The starting design is an antibody Fv, with heavy (HC) and light (LC) variable domains, modelled against a DUF1493 family protein from Chitinophaga.

Starting design: VH: EVQLQESGPSLVKPSQTLSLTCSVTGDSKSKGFWSWIRKFPGNKLEYMGYIIGEGYTYYHPSLKSRISITRDTSKNQHYLQLSSVTTEDTATYYCANLPLEYWGEGTLVTVSA VL: DIVLTQSPATLSVTPGDSVSLSCRASQSVYSNLHWYQQKSHESPRLLIKYASTRVSGIPSRFSGSGSGTDFTLSINSVETEDFGMYFCQQDNSTPYTFGGGTKLEIK

Target: MQVKAPIFQVFIWFNMKEEIFIDLLAFVYKQSRAFDIPITMETSIEGDLGITGDDGEDFIIQFSNRYSIDISNFYFTKYFHPEPSISSMPSEIKILTVGQLMKAIEAQRLDDNVING

Co-folded model of the target and the binder:
């Protein structure tokens, strides 16, 4: 027997999620100043927006502060290249996208499980 | 170098819809990310809403039932519509980019019978 | 809604004086607090962004400080073109809000 959620409660859920996503888009645009790029759920913070090194750390700190996100288990060096003046060999980093930031907002934490799960 | 200009009627009757156009000229780092703000008599400023990205909008909750922000990228214009106006909507209306670095000149809209 | 309380409401000074304008937020806005100047019959002009970063082209006599809930705009040696209204604005949380303003006027 399927029990449908009330239409009013579903409407509230969709409106809250859309409002949060729009706010996240505005935040990402402001932090990156990449106003001529169409930022989407698939946009990567470092690869597409060029946010790396100390700017990457600042981005994550400001993201955490804005949305009250627990970043205590977020390992910056897995997702952002270090200072560009130190690069004698390629380093493997994982991709962090706007969509994964949205997952972190929903989970109220940013860690490998949220990003990759 | 970026210039914004509001246009529209300066007098609107109660219960009608206020419609304003913001025209953007010049080069802008905030292309397509536009805000509407109004300033009431007595110097109270209210952030009304914005439009960004592919047309995503944010509206102040007190206005959400009456406001619409839209745009025409081919004309480099964005629009404000505020329905069911009352005399309490009398204000100077501004368009601006996000994060409010470039402002239009503002246009006074008076709502009276 | 985050309320921004500006004080004083009016500040009367002689050109050459140094002044501080206060903005207090009802809850933390971290550094997401911006300062604007608006002269009579003009649009607002952004002076300071993110609490302390002066916008390009703004005279160095303007500076901003603070974080969290308490913010200050300082003007060293006020000049005659500085008289007008000053507003703080937060974009930490929607709805974004403005303070009530401080009028800087000639004594």
């Amino acid at each position: 027997m399927q029990v449908k959620a009330p239409i009013f409660q579903v409407f509230i859920w969709f409106n809250m999620k859309e409002e949060i996503f729009i706010d996240l888009l505005a935040f990402v645009y402001k932090q990156s100043r990449a106003f001529d790029i169409p930022i989407t759920m698939e946009t990567s913070i470092e690869g597409d927006l060029g946010i790396t090194g100390d700017d990457g750390e600042d981005f994550i700190i400001q993201f955490s502060n804005r949305y009250s996100i627990d970043i205590s288990n977020f390992y910056f060096t897995k997702y952002f290249h270090p200072e560009p003046s130190i690069s004698s060999m390629p380093s493997e980093i994982k991709i962090l996208t706007v969509g994964q930031l949205m997952k972190a907002i929903e989970a109220q934490r940013l860690d490998d499980n949220v990003i990759n799960g | 170098e970026v210039q914004l200009q509001e246009s529209g009627p300066s007098l609107v009757k109660p219960s009608q819809t206020l419609s304003l156009t913001c025209s953007v000229t010049g080069d802008s780092k905030s292309k397509g990310f536009w805000s509407w703000i109004r300033k009431f008599p007595g110097n109270k400023l209210e952030y009304m809403g914005y439009i960004i990205g592919e047309g995503y909008t944010y509206y102040h909750p007190s206005l959400k039932s009456r406001i619409s922000i839209t745009r025409d990228t081919s004309k480099n214009q964005h629009y404000l519509q505020l329905s069911s106006v009352t005399t309490e909507d009398t204000a100077t209306y501004y368009c601006a980019n996000l994060p409010l670095e470039y402002w239009g000149e503002g246009t006074l809209v008076t709502v009276s019978a | 809604d985050i309320v921004l309380t500006q004080s004083p409401a009016t500040l009367s000074v002689t050109p050459g004086d140094s002044v501080s304008l206060s903005c207090r937020a009802s809850q933390s806005v971290y550094s997401n607090l911006h300062w604007y100047q608006q002269k009579s019959h003009e649009s607002p002009r952004l002076l300071i962004k993110y609490a302390s970063t002066r916008v390009s082209g703004i005279p160095s006599r303007f500076s901003g400080s603070g974080s969290g809930t308490d913010f200050t705009l300082s003007i060293n040696s006020v000049e005659t073109e500085d008289f007008g209204m000053y507003f703080c604005q937060q974009d930490n949380s929607t709805p974004y809000t403005f303070g009530g303003g401080t009028k800087l006027e000639i004594k």

Numbering is sequential along each chain, and residues without an HC or LC label belong to the target. All structures and binding outcomes here come from computation, and none has been measured.

The HC lies along a target helix. In CDR-H2, HC Tyr50 rests on Ile22, HC Ile52 on Leu25 and Ala26, and HC Tyr56 on Phe21, Ile22 and Leu25. HC Phe33 meets Tyr29 and the loop residue Phe35, HC Leu98 lies against Lys30, and framework HC Lys64 pairs with Glu19. LC Asp91 forms a salt bridge with Lys30, while LC Asp91 and LC Asn92 make backbone hydrogen bonds to Arg66. LC Tyr30 touches Asn65, and LC Lys49 sits near the like-charged Arg33.

## Candidate 1: HC 50

HC p.Tyr50Thr is predicted to weaken binding greatly. The tyrosine rests on Ile22, whereas the variant cannot be placed reliably. Threonine is probably too short to cover that hydrophobic side chain.

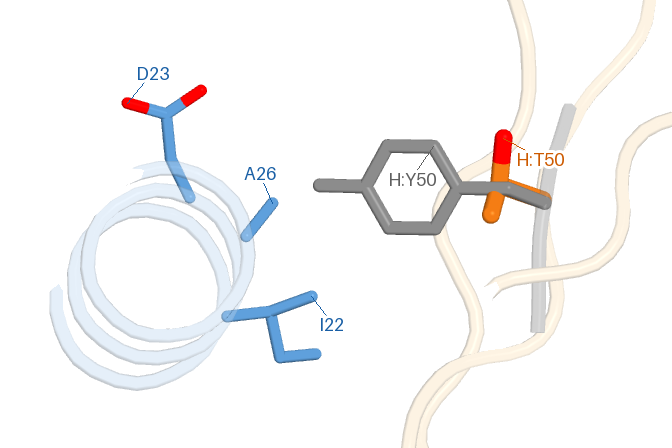
HC p.Tyr50Thr is overlaid on the earlier pose near Ile22, Asp23 and Ala26, with the old side chain gray, the new one orange and target residues blue. Only one of the repeated predictions is pictured each time, with dashes for its possible hydrogen bonds; the discussion ignores those that don't recur across predictions.

## Candidate 2: HC 53

HC p.Gly53Trp ranks lower than the running best. The glycine only grazes Tyr29, and with tryptophan the binding position becomes uncertain. There may be little room here, or the loop may need glycine's backbone freedom.

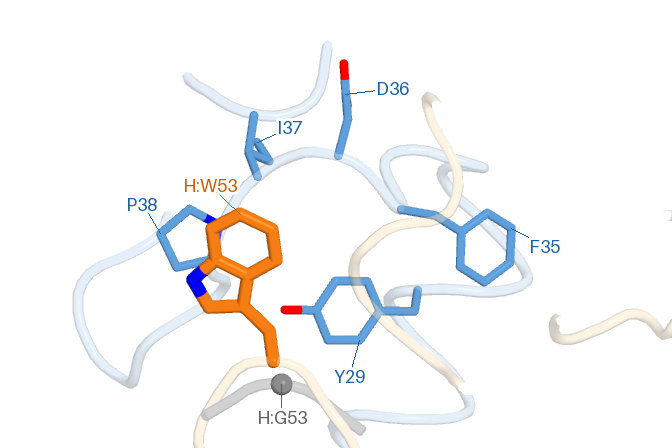
HC p.Gly53Trp is shown with Tyr29, Phe35, Asp36 and Pro38.

## Candidate 3: HC 33 and LC 96

HC p.Phe33Leu + LC p.Tyr96Phe comes out far behind in the prediction, with no dependable model of the complex. The first replacement removes an aromatic ring from Tyr29 and Phe35. The second removes a hydroxyl from a residue that brushes Asp23, Lys30 and Arg66. Either loss could matter.

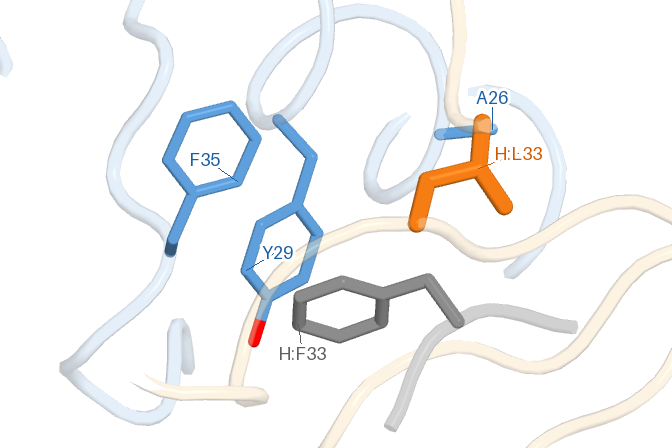
HC p.Phe33Leu is shown with Ala26, Tyr29 and Phe35.

## Candidate 4: HC 52

HC p.Ile52Phe is a much poorer predicted binder. Isoleucine fits against Leu25 and Ala26, but the variant settles into no clear arrangement. Both side chains are hydrophobic, which suggests that the ring has the wrong size or shape.

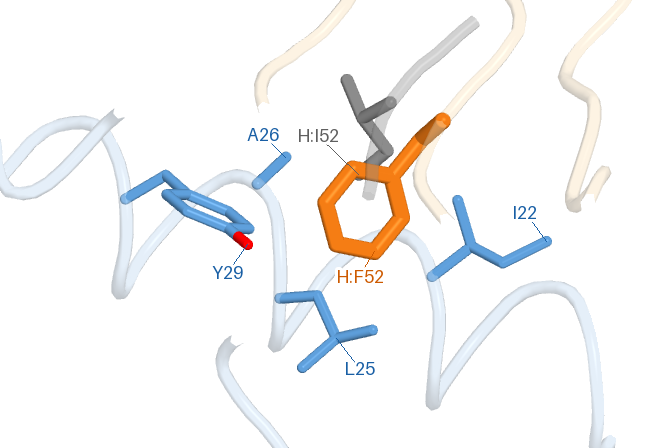
HC p.Ile52Phe is shown with Ile22, Leu25, Ala26 and Tyr29.

## Candidate 5: HC 56 and LC 91

HC p.Tyr56Leu + LC p.Asp91Tyr is predicted to impair binding severely, and its placement is unreliable. It gives up both the ring covering Phe21, Ile22 and Leu25 and the negative charge paired with Lys30. Their separate costs are unknown.

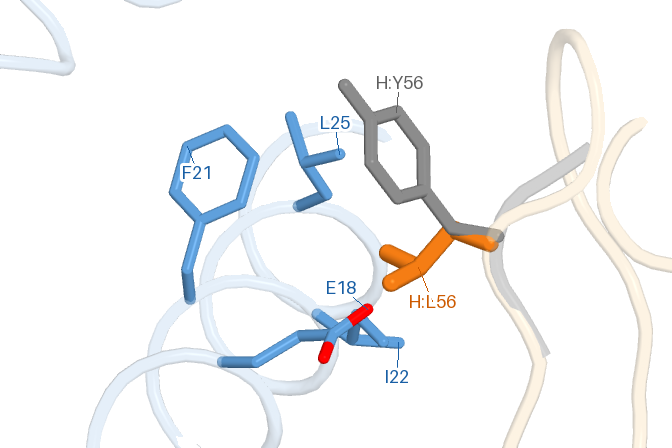
HC p.Tyr56Leu is overlaid on the earlier pose near Glu18, Phe21, Ile22 and Leu25.

## Candidate 6: HC 29

With HC p.Lys29Ile, the design ranks far lower and cannot be positioned with confidence. This CDR-H1 lysine has no lasting contact with the target, so contacts do not explain the result. An effect on loop shape is possible.

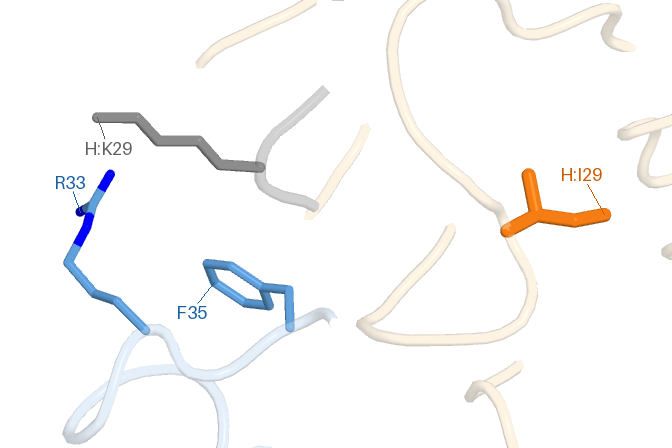
HC p.Lys29Ile is overlaid on the earlier pose, with Arg33 and Phe35 drawn.

## Candidate 7: HC 29 and HC 57

HC p.Lys29Leu + HC p.Thr57Tyr falls far behind in the prediction, again without a trustworthy complex. HC Thr57 only skims Ile22, so little direct contact is at stake. As in candidate 6, a hydrophobic residue replaces the lysine, but the added tyrosine could also be responsible.

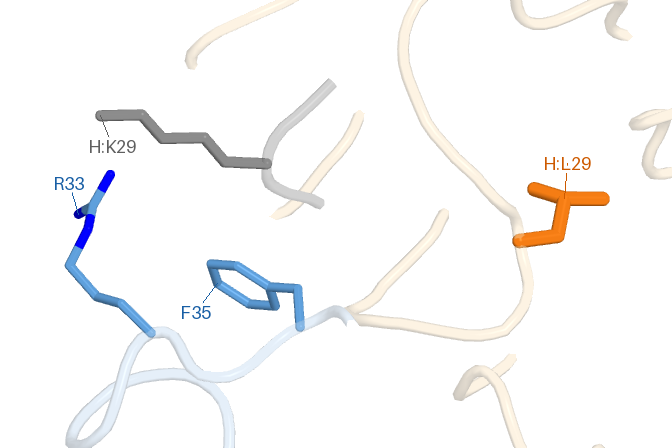
HC p.Lys29Leu is overlaid on the earlier pose, with Arg33 and Phe35 drawn.

## Candidate 8: HC 98

HC p.Leu98Phe is predicted to strengthen binding. Leucine lies against Lys30, and phenylalanine keeps that contact while reaching Phe35, plausibly because its broad ring spans more nonpolar surface. HC Gly53 also gains a backbone hydrogen bond to Tyr29, and HC Glu54 meets Thr40. This becomes the running best.

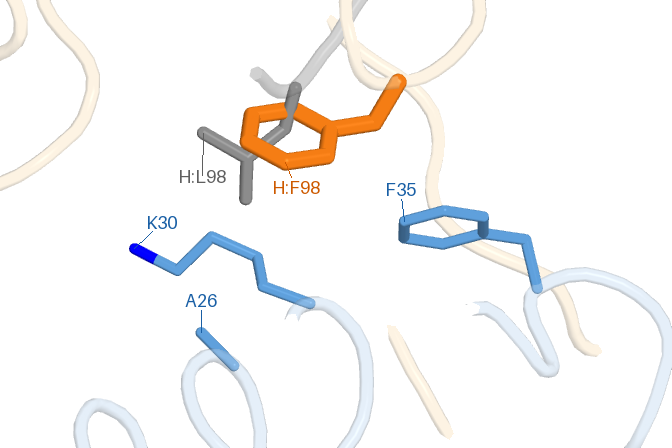
HC p.Leu98Phe is shown with Ala26, Lys30 and Phe35.

## Candidate 9: LC 31 and LC 92

LC p.Ser31Asn + LC p.Asn92Leu comes out far ahead in the prediction. Serine has no stable partner, whereas the longer asparagine hydrogen-bonds to Gln62. Leucine preserves the backbone bond to Arg66 and adds packing against Asn65 and Arg66, whose side chains offer carbon surface below their polar tips.

Elsewhere, HC Glu101 pairs with Arg33, HC Tyr50 reaches Ala26 and LC Tyr30 settles against Asn65, while the contacts gained in candidate 8 disappear. Neither replacement can be credited alone, and both are carried forward.

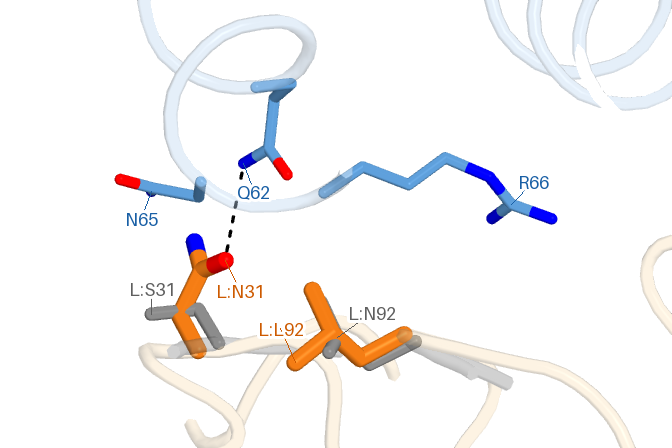
LC p.Ser31Asn + LC p.Asn92Leu is shown with Gln62, Asn65 and Arg66, the old binder overlaid on the new pose.

## Candidate 10: HC 99

HC p.Pro99Leu gives a better predicted binder. Proline touches Lys30, while leucine touches both Lys30 and Phe35. HC Lys31 and HC Phe98 also close onto Phe35, the latter leaving Lys30. Added nonpolar contact or release from proline's rigid backbone could account for the gain. The replacement joins the running best.

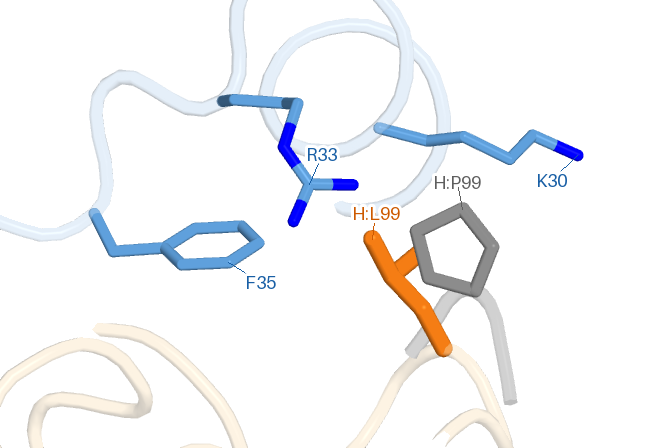
HC p.Pro99Leu is shown with Lys30, Arg33 and Phe35.

## Candidate 11: HC 56 and LC 30

HC p.Tyr56Thr + LC p.Tyr30Ser ranks far below the running best. Threonine still touches Ile22 and Leu25 but misses Phe21. Serine trades packing on Asn65 for a hydrogen bond, and LC Tyr96 shifts its hydrogen bond from Arg66 to Lys30. Lost aromatic surface is a likely cause, though the two sites cannot be separated.

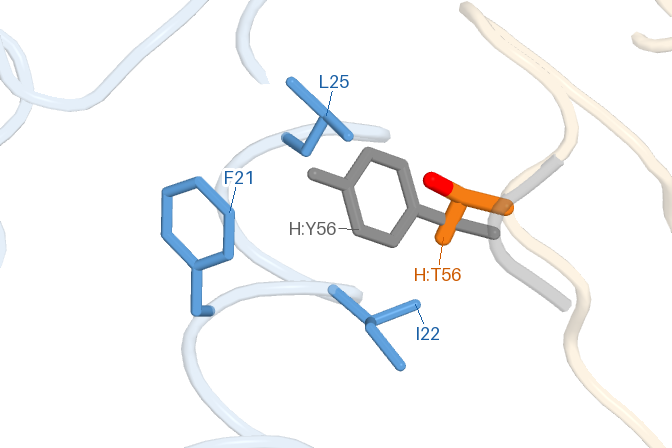
HC p.Tyr56Thr is shown with Phe21, Ile22 and Leu25.

## Candidate 12: HC 53

HC p.Gly53Pro is predicted to weaken binding sharply. Proline presses on Tyr29 more than glycine does, but HC Tyr50 loses Ile22, HC Ile52 loses Ala26 and HC Lys31 loses Phe35. Together with the tryptophan result, this suggests that the loop needs a small, flexible residue to seat its neighbours.

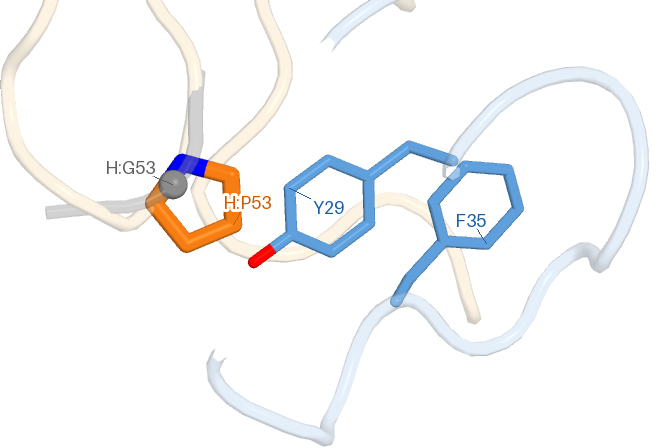
HC p.Gly53Pro is shown with Tyr29 and Phe35.

## Candidate 13: HC 31

HC p.Lys31Tyr leaves predicted binding about the same. Both residues lie against Phe35 and Asp36, although the variant lacks a backbone bond between LC Asp91 and Lys30. A ring seems to offer no advantage over lysine's long chain, and the lysine stays.

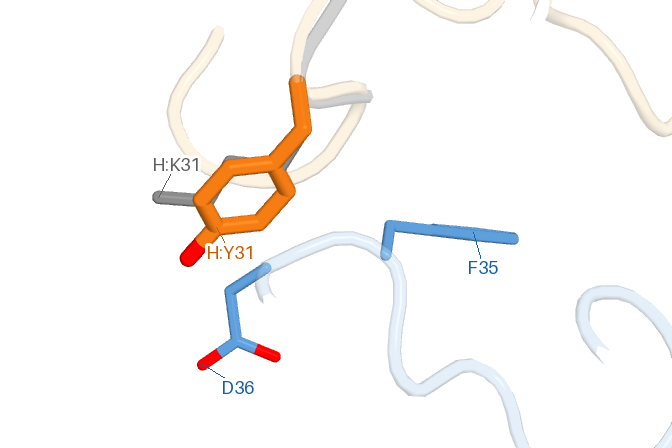
HC p.Lys31Tyr is shown with Phe35 and Asp36.

## Candidate 14: LC 30

LC p.Tyr30Asn is predicted to impair binding. Asparagine keeps contact with Asn65 and adds a hydrogen bond. However, LC Leu92 leaves Asn65, LC Asp91 loses its bond to Arg66, LC Tyr96 switches from Arg66 to Lys30, and LC Lys49 approaches Arg33. The tyrosine may therefore help hold the surrounding LC contacts in place.

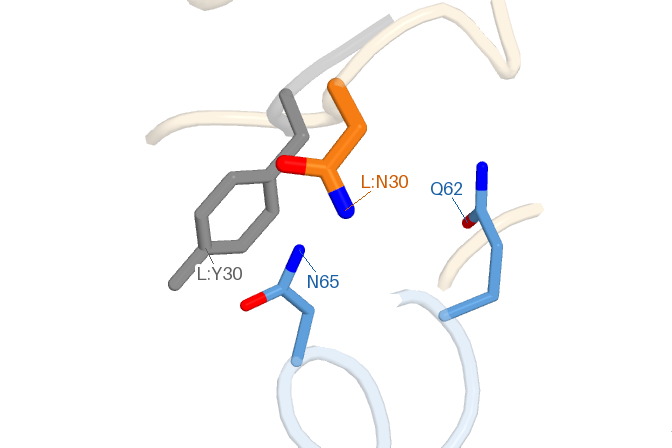
LC p.Tyr30Asn is shown with Gln62 and Asn65.

## Candidate 15: HC 99

HC p.Leu99Val ranks about level with the running best, so leucine is retained. The shorter valine only brushes Lys30, Arg33 and Phe35, while HC Phe98 returns to Lys30 and LC Asp91 loses its backbone bond there. Leucine's reach appears dispensable, so candidate 10 may owe more to removing proline.

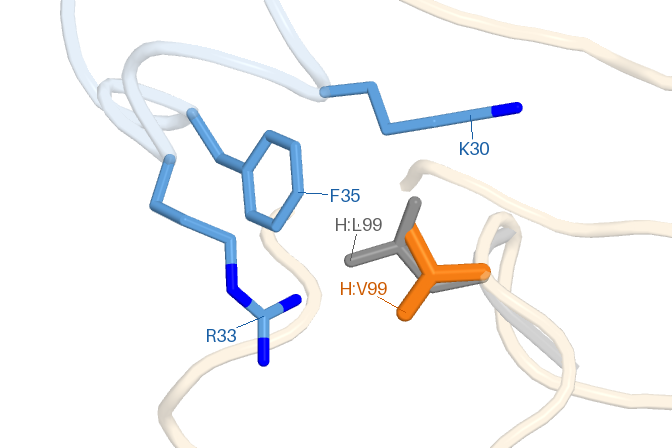
HC p.Leu99Val is shown with Lys30, Arg33 and Phe35.

## The final design

Candidate 10 is the best overall, carrying HC p.Leu98Phe + HC p.Pro99Leu + LC p.Ser31Asn + LC p.Asn92Leu. It is a far better predicted binder than the start, and its interface is modelled with confidence.

Final design: VH: EVQLQESGPSLVKPSQTLSLTCSVTGDSKSKGFWSWIRKFPGNKLEYMGYIIGEGYTYYHPSLKSRISITRDTSKNQHYLQLSSVTTEDTATYYCANFLLEYWGEGTLVTVSA VL: DIVLTQSPATLSVTPGDSVSLSCRASQSVYNNLHWYQQKSHESPRLLIKYASTRVSGIPSRFSGSGSGTDFTLSINSVETEDFGMYFCQQDLSTPYTFGGGTKLEIK

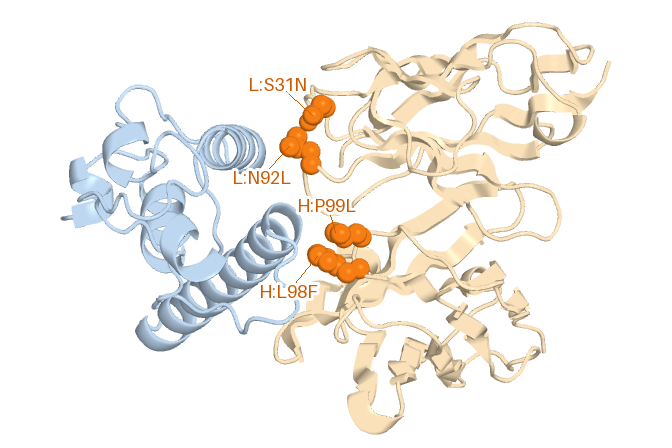
The whole final complex is shown with the target pale blue, the binder pale orange and the changed side chains as orange spheres.

## What the target wants

Along the helix from Phe21 to Tyr29, the predictions favor well-fitted hydrophobic cover, with HC Tyr50, HC Ile52 and a flexible HC Gly53. They also support keeping the rings of HC Phe33 and HC Tyr56, though these are changed only in pairs. Around Phe35 they favor an aromatic at HC 98 and leucine or valine at HC 99, while HC 31 accepts lysine or tyrosine.

At Gln62, Asn65 and Arg66, the favored combination is LC Tyr30 with a hydrogen-bonding LC Asn31 and a nonpolar LC Leu92. The final model also pairs opposite charges: HC Lys64 with Glu19, LC Asp91 with Lys30 and HC Glu101 with Arg33.

The predictions argue against shrinking the interface tyrosines, even in exchange for a hydrogen bond, against bulk at HC 52, against bulk or rigidity at HC 53, and against replacing HC Lys29 with a branched hydrophobic residue.